# Tuning a minibinder against an Lrp/AsnC family regulator

The target was an Lrp/AsnC family transcriptional regulator from Alphaproteobacteria.

Target sequence: MEELDSFDRKILALLEVDARQTGHQLSEAIGLSSAACLRRLQRLRKIGAIEREVAVINPIYKRKGVQLFVLVRFDPQNLKQIGTLMKRFGKHPDVERVWSVTGEEDVVLFMKCESMEAFSDFADTYLFQSPVDGFVSLVVLKELAKEETGSL

Starting minibinder: SNDEKKLRYYSRQIEALLEQLEELMKRLEEDGDEDIEEMIERAERILEFFIEQFERVVRKISQ

Structure prediction before any mutation:
Amino acid sequence: MEELDSFDRKILALLEVDARQTGHQLSEAIGLSSAACLRRLQRLRKIGAIEREVAVINPIYKRKGVQLFVLVRFDPQNLKQIGTLMKRFGKHPDVERVWSVTGEEDVVLFMKCESMEAFSDFADTYLFQSPVDGFVSLVVLKELAKEETGSL
Amino acid sequence: SNDEKKLRYYSRQIEALLEQLEELMKRLEEDGDEDIEEMIERAERILEFFIEQFERVVRKISQ
């Protein structure tokens, strides 16, 4: 296990807010030379302290598909298999996230489909038959983006 | 397949979306917000899709 010092932790905290940091920006923020900051950043990526980096794309440039939450209830006889059923859903390319939840529903899916027709095809294959006893779909009409300051 | 389950599902979606559209239209009259207009347009397209799916199942059963 690699030990992280206070400078490493400061670099990670800055990257959690905005991953686009130059060596100069890091140098000004934490007080090491630009080269020293970049060497630390490279090491943090190499040891896996930064697991991955992703872009947050402005929605105006994204393809206009559909997003859905699907609330799934299984036949009670199938509940002992819930982990296997969750993995099966998670293998589908349009299923982004799968959760086991409390309440009357068993599993929640978050889906990103190219169209409602694509969702309909998924539903025909996975939702209108055993082991699914029933489901509710909630089509997203609007998503409020999280602000950088953490409000919302 | 379970055509009756599909009819119930699509019927519930249509009913819920019509109710939601009514609420969105009331909000548009109060605020006139561009976001509300976009939500209405999107909801209308989704409603059209569900109606088309409902009608396809009805035609299948009628054959």

Every structure and effect described here comes from computational prediction, not from measurement.

## Around the target's Phe128 and Met116

The first candidate made the swaps N2T+K5V+Y10F+F49V in the binder, and its predicted hold on the target was far looser than the starting design's. In binder helix 1, Phe10 lacked the hydroxyl that Tyr10 had hydrogen-bonded to the target's Ser120. In helix 2, Phe49 had covered the target's Met116, Glu117 and Ser120, whereas the smaller Val49 reached only Met116. Val5 settled against the target's Phe128, but the starting design remained the running best.

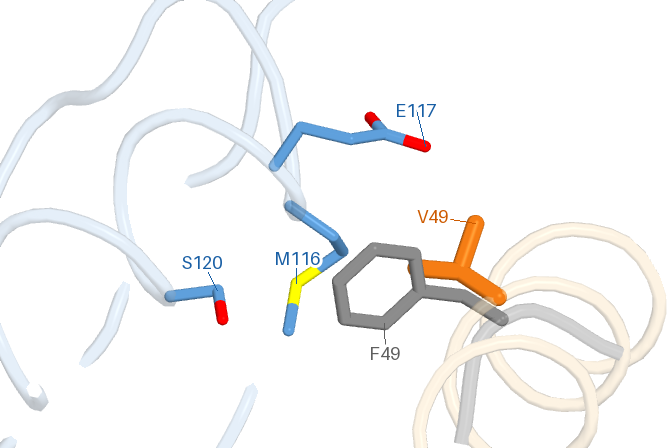
F49V beside the target's Met116, Glu117 and Ser120, with the old side chain gray, the new one orange and target residues blue, as in all the close-ups. Throughout, dashed lines are the polar contacts of just the one model drawn; some don't hold up in repeat predictions, and the text doesn't count them.

The candidate N2A+K5M+Q13R+M39E gave a predicted loss of affinity. Met5 lay against the target's Phe128 and Phe135, improving on a glancing contact. However, Glu39 kept only the target's Lys142, where Met39 had also touched Leu141. A carboxylate is a poor partner for leucine, which may have outweighed the new packing.

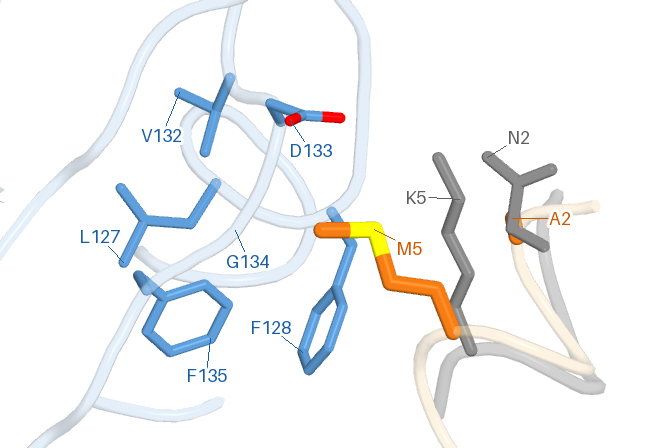
K5M and N2A near the target's Phe128, Val132 and Phe135.

Checked in silico, Y9F+D35E+Q53E looked like a downgrade. Phe9 still nestled against the target's Phe128 and Phe135, but could not make Tyr9's hydrogen bond to Ser137. Glu35 preserved the salt bridge to the target's Lys142, and Glu53 only grazed its Ser120. The missing hydroxyl was the most visible cost, though it was not tested alone.

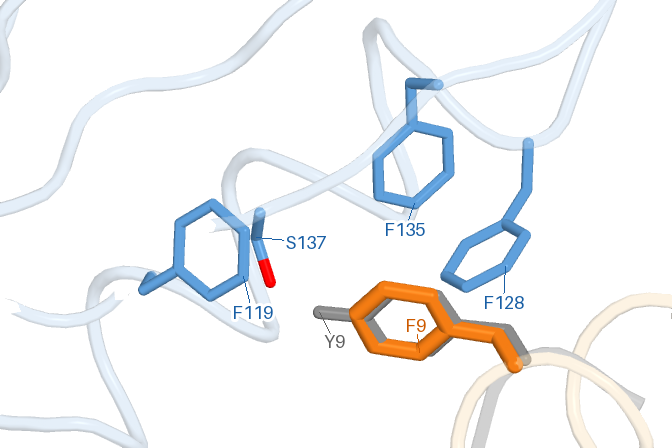
Y9F among the target's Phe119, Phe128, Phe135 and Ser137.

Weaker binding was computed for N2H+D35P+F49V. His2 found a hydrogen bond to the backbone of the target's Phe128, but Pro35 gave up Asp35's salt bridge to Lys142. Val49 fell short of the target's Ser120, and, as in the earlier F49V candidate, the binder's Glu52 sat near the target's Glu117, a potentially repulsive pairing.

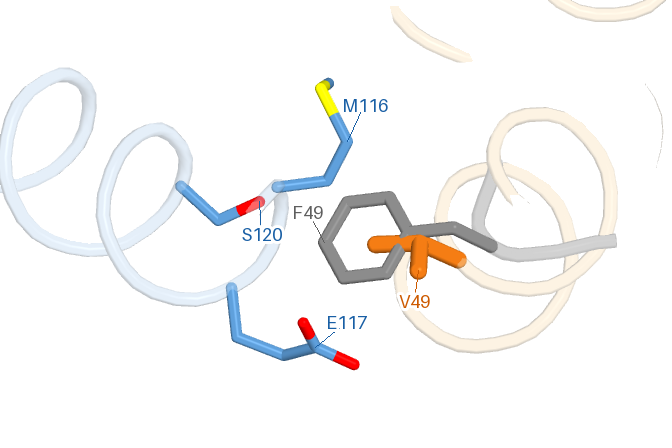
F49V facing the target's Met116, Glu117 and Ser120.

With K6M+Q20W+L24K+F49I, the predicted hold was much looser, and the binder could not be placed reliably on the target. Lys6 had formed a salt bridge with the target's Asp124, which neutral methionine cannot do, and isoleucine lacks Phe49's broad ring. Without a dependable structure, these remained only possible causes.

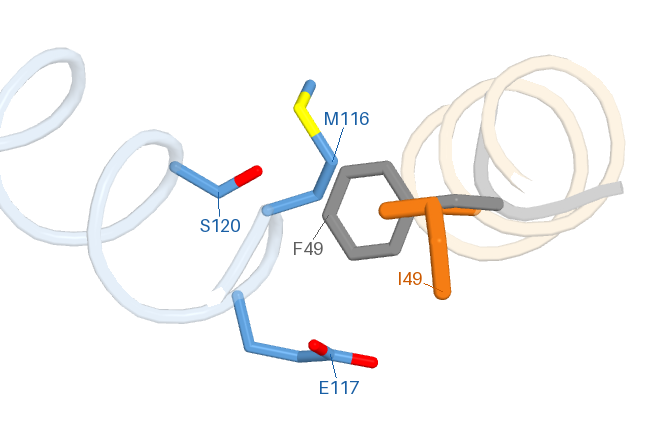
F49I with the target's Met116, Glu117 and Ser120.

## Between the target's Ser120 and Lys142

N2Q+Y10M+M39H brought a large drop in predicted affinity. Met10 made no lasting contact in place of Tyr10's hydrogen bond to the target's Ser120, and the binder's Phe49 also slipped off that serine. His39 retained methionine's target partners, Leu141 and Lys142, while Gln2 leaned on the target's Phe128. The weakened grip around Ser120 was a plausible explanation.

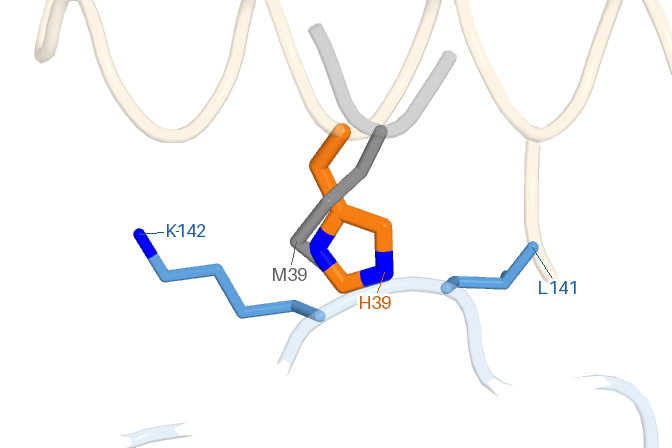
M39H next to the target's Leu141 and Lys142.

In the model, Y9V+R42G+I46Y+F50Q was a severe downgrade. Arg42 had hydrogen-bonded to the backbone of the target's Gly65 and Val140, which glycine, having no side chain, could not reach. Val9 lost the bond to the target's Ser137, and polar Gln50 abandoned Phe50's contact with the target's Met116. Tyr46 picked up both of those target residues, and the binder's Lys5 and Glu38 made new polar contacts, but these apparently could not compensate.

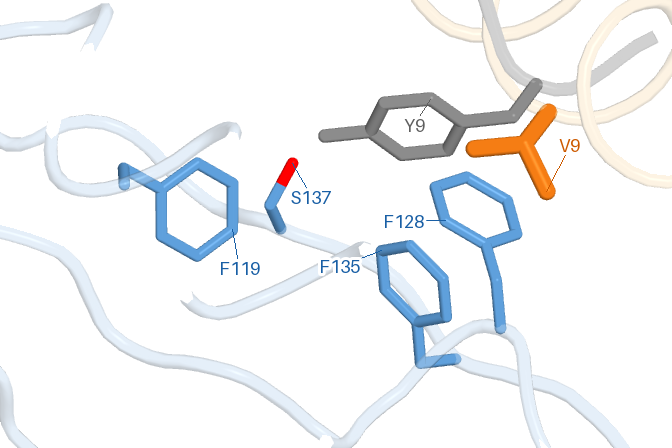
Y9V near the target's Phe119, Phe128, Phe135 and Ser137.

For N2F+Y9I+R42V, computed binding was far weaker, and no trustworthy arrangement of the complex emerged. Branched hydrophobic side chains replaced both Tyr9 and Arg42, so neither could supply its former hydrogen bonds to the target. That may have left both binder helices poorly anchored.

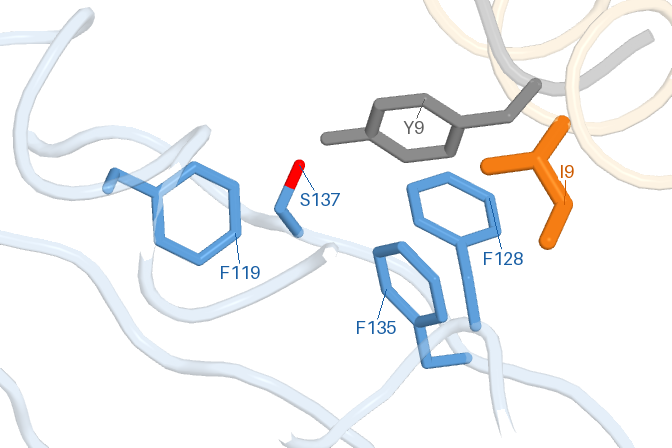
Y9I alongside the target's Phe119, Phe128, Phe135 and Ser137.

The swaps K6S+L24I+I46L greatly loosened the modelled hold. Ser6 still touched the target's Phe128, but the salt bridge to Asp124 was gone. Leu46 kept Ile46's contact with the target's Val139 and added Met116, while the binder's Phe49 lost the target's Ser120. Ile24 remained peripheral. The lost charge pair was a likely contributor, since the other swaps were chemically mild.

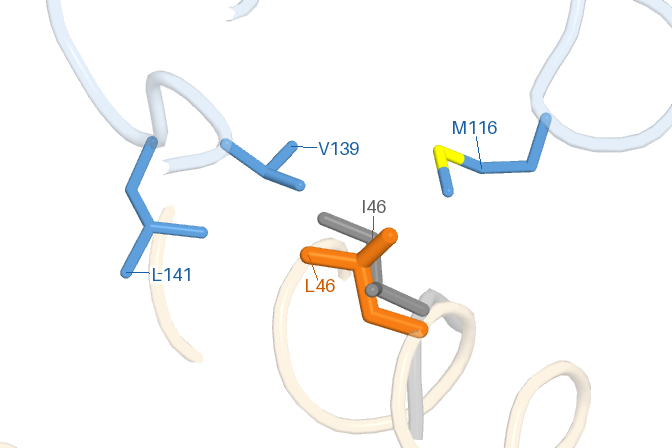
I46L among the target's Met116, Val139 and Leu141.

Q20L+R42L+I46Y lowered predicted affinity. Leu42 stayed on the target's Leu141 but could not replace arginine's hydrogen bonds. The bulky Tyr46 spread across the target's Met116, Val139 and Leu141, while the binder's Ala43 and Phe49 lost contact with Leu141 and Ser120, respectively. More packing at one position seemed to come at its neighbours' expense.

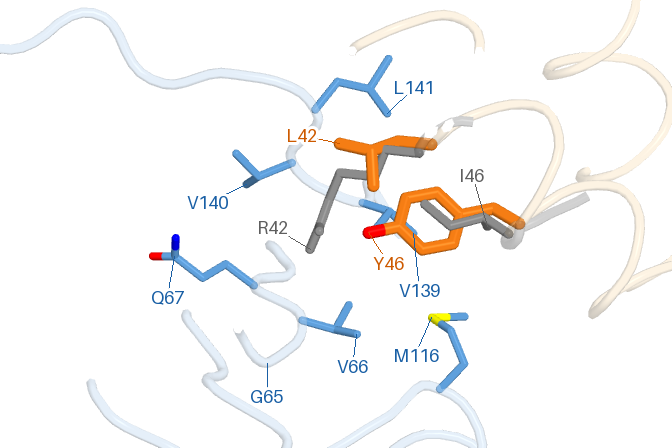
I46Y and R42L by the target's Gly65, Met116, Val139, Val140 and Leu141.

## The binder's Lys6, Tyr9 and Arg42

Evaluated by prediction, K6E+Y9E+R42K+F50V was a major downgrade, with no reliable placement on the target. Glu6 put a negative charge where lysine had paired with the target's Asp124, and Glu9 put another where a ring had met its Phe128 and Phe135. Both were chemically poor matches, although their share of the loss could not be separated from the helix 2 swaps.

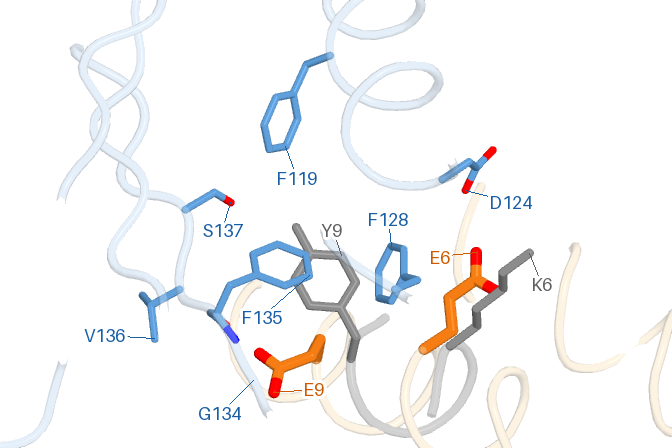
Y9E and K6E near the target's Asp124, Phe128, Phe135 and Ser137.

Much weaker binding was also computed for K5Q+K6V+Y9F+Y10L, whose position on the target was uncertain. These swaps stripped helix 1 of the groups that had bonded to the target's Asp124, Ser137 and Ser120. Hydrophobic surface alone was probably not enough to orient that helix.

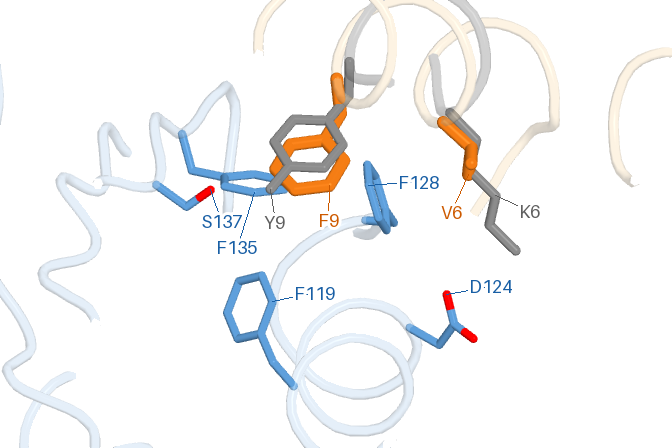
Y9F and K6V with the target's Asp124, Phe128, Phe135 and Ser137.

Under Y9K+R42Y+F50L+Q53Y, the predicted hold became far looser, and the model settled on no convincing complex. Lysine offered the target's phenylalanines a charge in place of Tyr9's ring. Tyrosine at binder position 42 lacked arginine's guanidinium group, which can donate hydrogen bonds to several backbone carbonyls at once. Either change could have mattered.

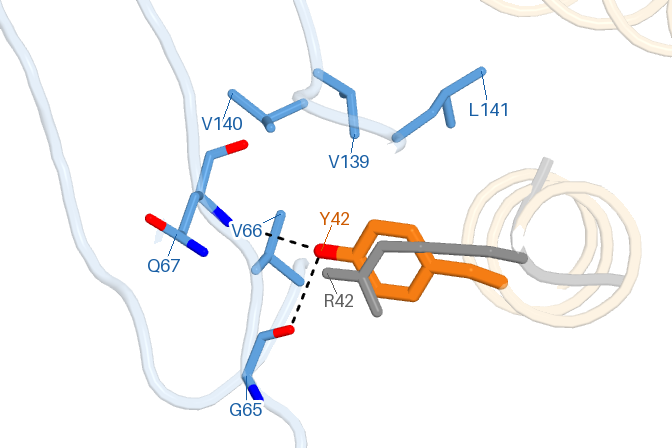
R42Y beside the target's Gly65, Val139, Val140 and Leu141.

The candidate K6I+Y9V+Q13I+R42T showed a steep predicted loss of affinity, again without a credible binding geometry. Short, branched side chains replaced the long Lys6, Tyr9 and Arg42, and presumably could not reproduce their polar contacts with the target. The starting design was still the running best.

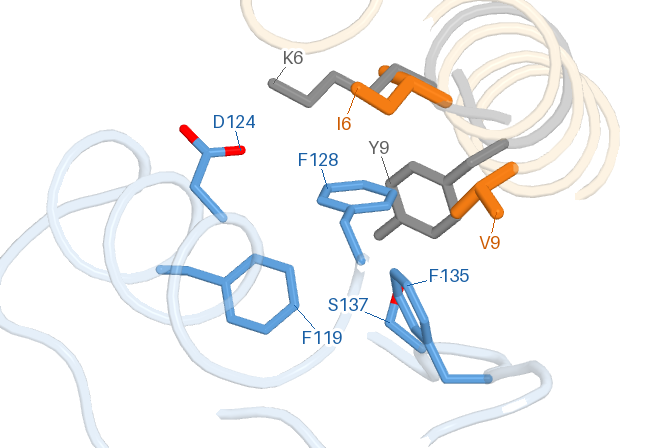
Y9V and K6I near the target's Asp124, Phe128, Phe135 and Ser137.

## The rim near the target's Val136, Leu141 and Glu117

Checked in silico, S11G+A16M+K26A looked like an upgrade. None of these binder positions had been in steady contact with the target, but the longer, hydrophobic Met16 now reached its Val136. The binder's Gln13 also closed in on the target's Ser137, hydrogen-bonding to its backbone, and Tyr10 met the target's Phe128. Gly11 and Ala26 stayed out of contact, so Met16 was the likeliest contributor, though it was not isolated. All three swaps were carried forward in the new running best.

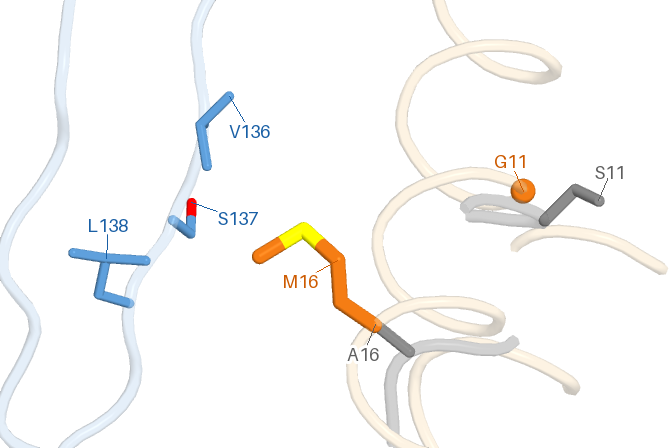
A16M and S11G near the target's Val136, Ser137 and Leu138.

Against that design, binding was computed to be far weaker for L24A+R42K+A43L+I46V. Lys42 bonded to the backbone of the target's Val140, but lost the Gly65 bond that arginine made in the running best. Leu43 and Val46 kept their target partners, Leu141 and Val139. Elsewhere, the binder's Tyr10, Met16 and Met39 came away from the target's Phe128, Val136 and Lys142, respectively, suggesting that the whole binder sat differently.

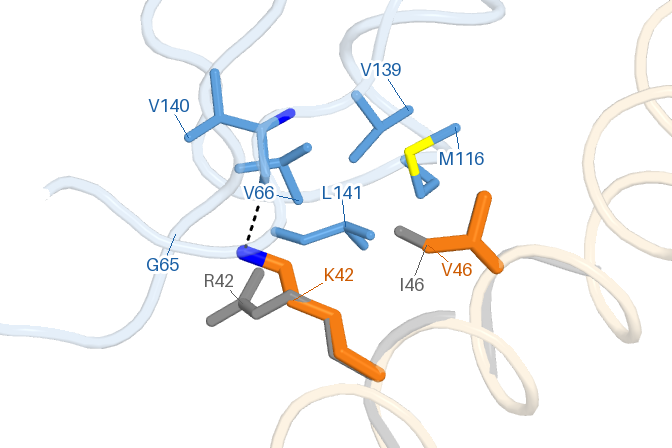
R42K and I46V with the target's Gly65, Val139, Val140 and Leu141.

Adding D3Y+R12H+Q20K+Q53K to the running best tightened the predicted hold. Gln53 had only brushed the target's Ser120, whereas Lys53 hydrogen-bonded to it and formed a salt bridge with Glu117. Lys20 rested on the target's Leu141, probably through the hydrocarbon part of its side chain. Tyr3 and His12 contributed little direct contact, and Tyr10 left the target's Phe128. The lysines offered the clearest explanation, but all four swaps came together, and all were carried into the new running best.

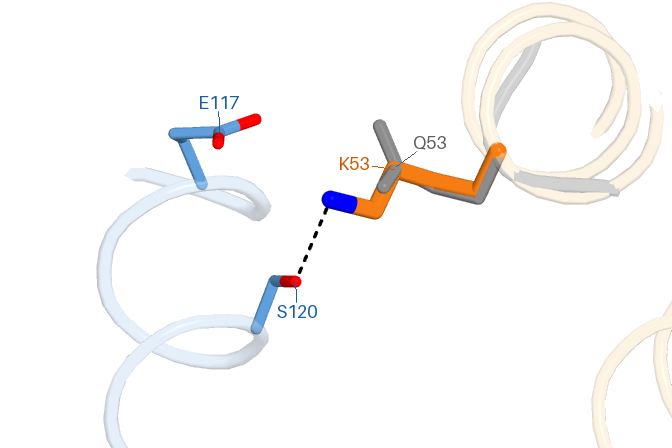
Q53K facing the target's Glu117 and Ser120.

N2S+K6E+L24F+F49L produced a large predicted loss of affinity relative to that design. Glu6 turned the salt bridge with the target's Asp124 into a meeting of like charges, and the binder's Gln13 and Met16 lost the target's Ser137 and Val136. Leu49 retained the target's Met116 and Glu117, Phe24 gained its Leu141, and Tyr10 engaged its Ser120 and Phe128. Charge repulsion may nonetheless have displaced helix 1, and the running best stood.

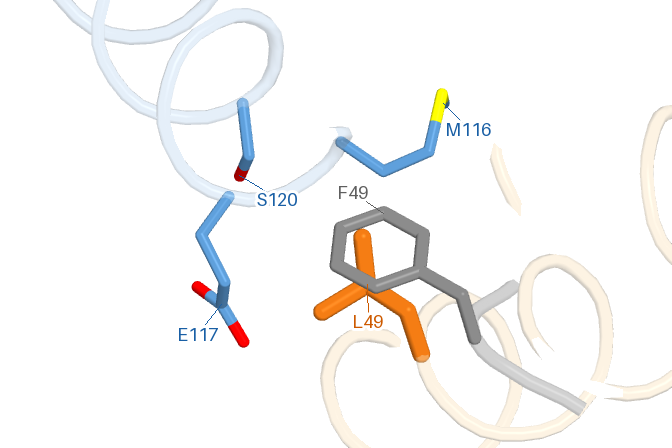
F49L next to the target's Met116, Glu117 and Ser120.

## What this target wants

The best design overall combined S11G+A16M+K26A with D3Y+R12H+Q20K+Q53K. It was predicted to bind far better than the starting design, with a confidently modelled interface.

Final minibinder: SNYEKKLRYYGHQIEMLLEKLEELMARLEEDGDEDIEEMIERAERILEFFIEKFERVVRKISQ

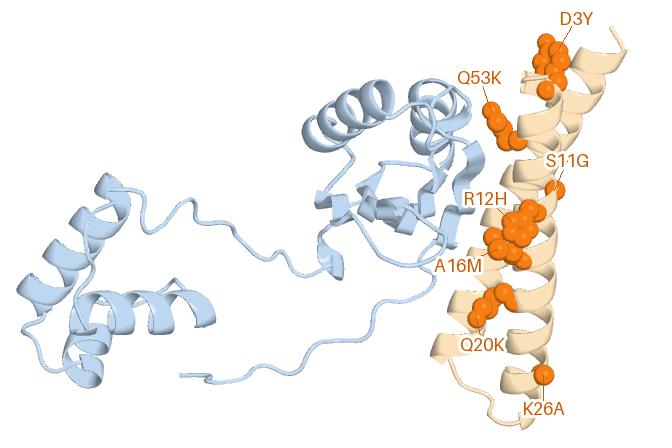
The whole final complex, with the target pale blue, the binder pale orange and side chains that differ from the start shown as orange spheres.

Since swaps always came in groups, the preferences at individual positions are inferences. On binder helix 1, the predictions favored Lys6, a positive charge for the target's Asp124, and Tyr9, with a ring for its Phe128 and Phe135 and a hydroxyl for Ser137. Tyr10 was best retained, although its contacts varied. Polar Gln13 suited the target's Ser137 backbone, and the long side chains of Met16 and Lys20 reached its Val136 and Leu141.

On helix 2, they favored Arg42 for the backbone of the target's Gly65 and Val140, with acidic Asp35 opposite its Lys142 and basic Lys53 opposite its Glu117. Between these lay hydrophobic packing: Met39 and small Ala43 on the target's Leu141, Ile46 on its Val139, and aromatic Phe49 and Phe50 on its Met116.

The predictions argued against removing or reversing the charge at binder position 6, replacing Tyr9 or Arg42 even with close relatives, and shrinking the phenylalanines. They favored keeping that core intact while adding well-matched contacts at its rim.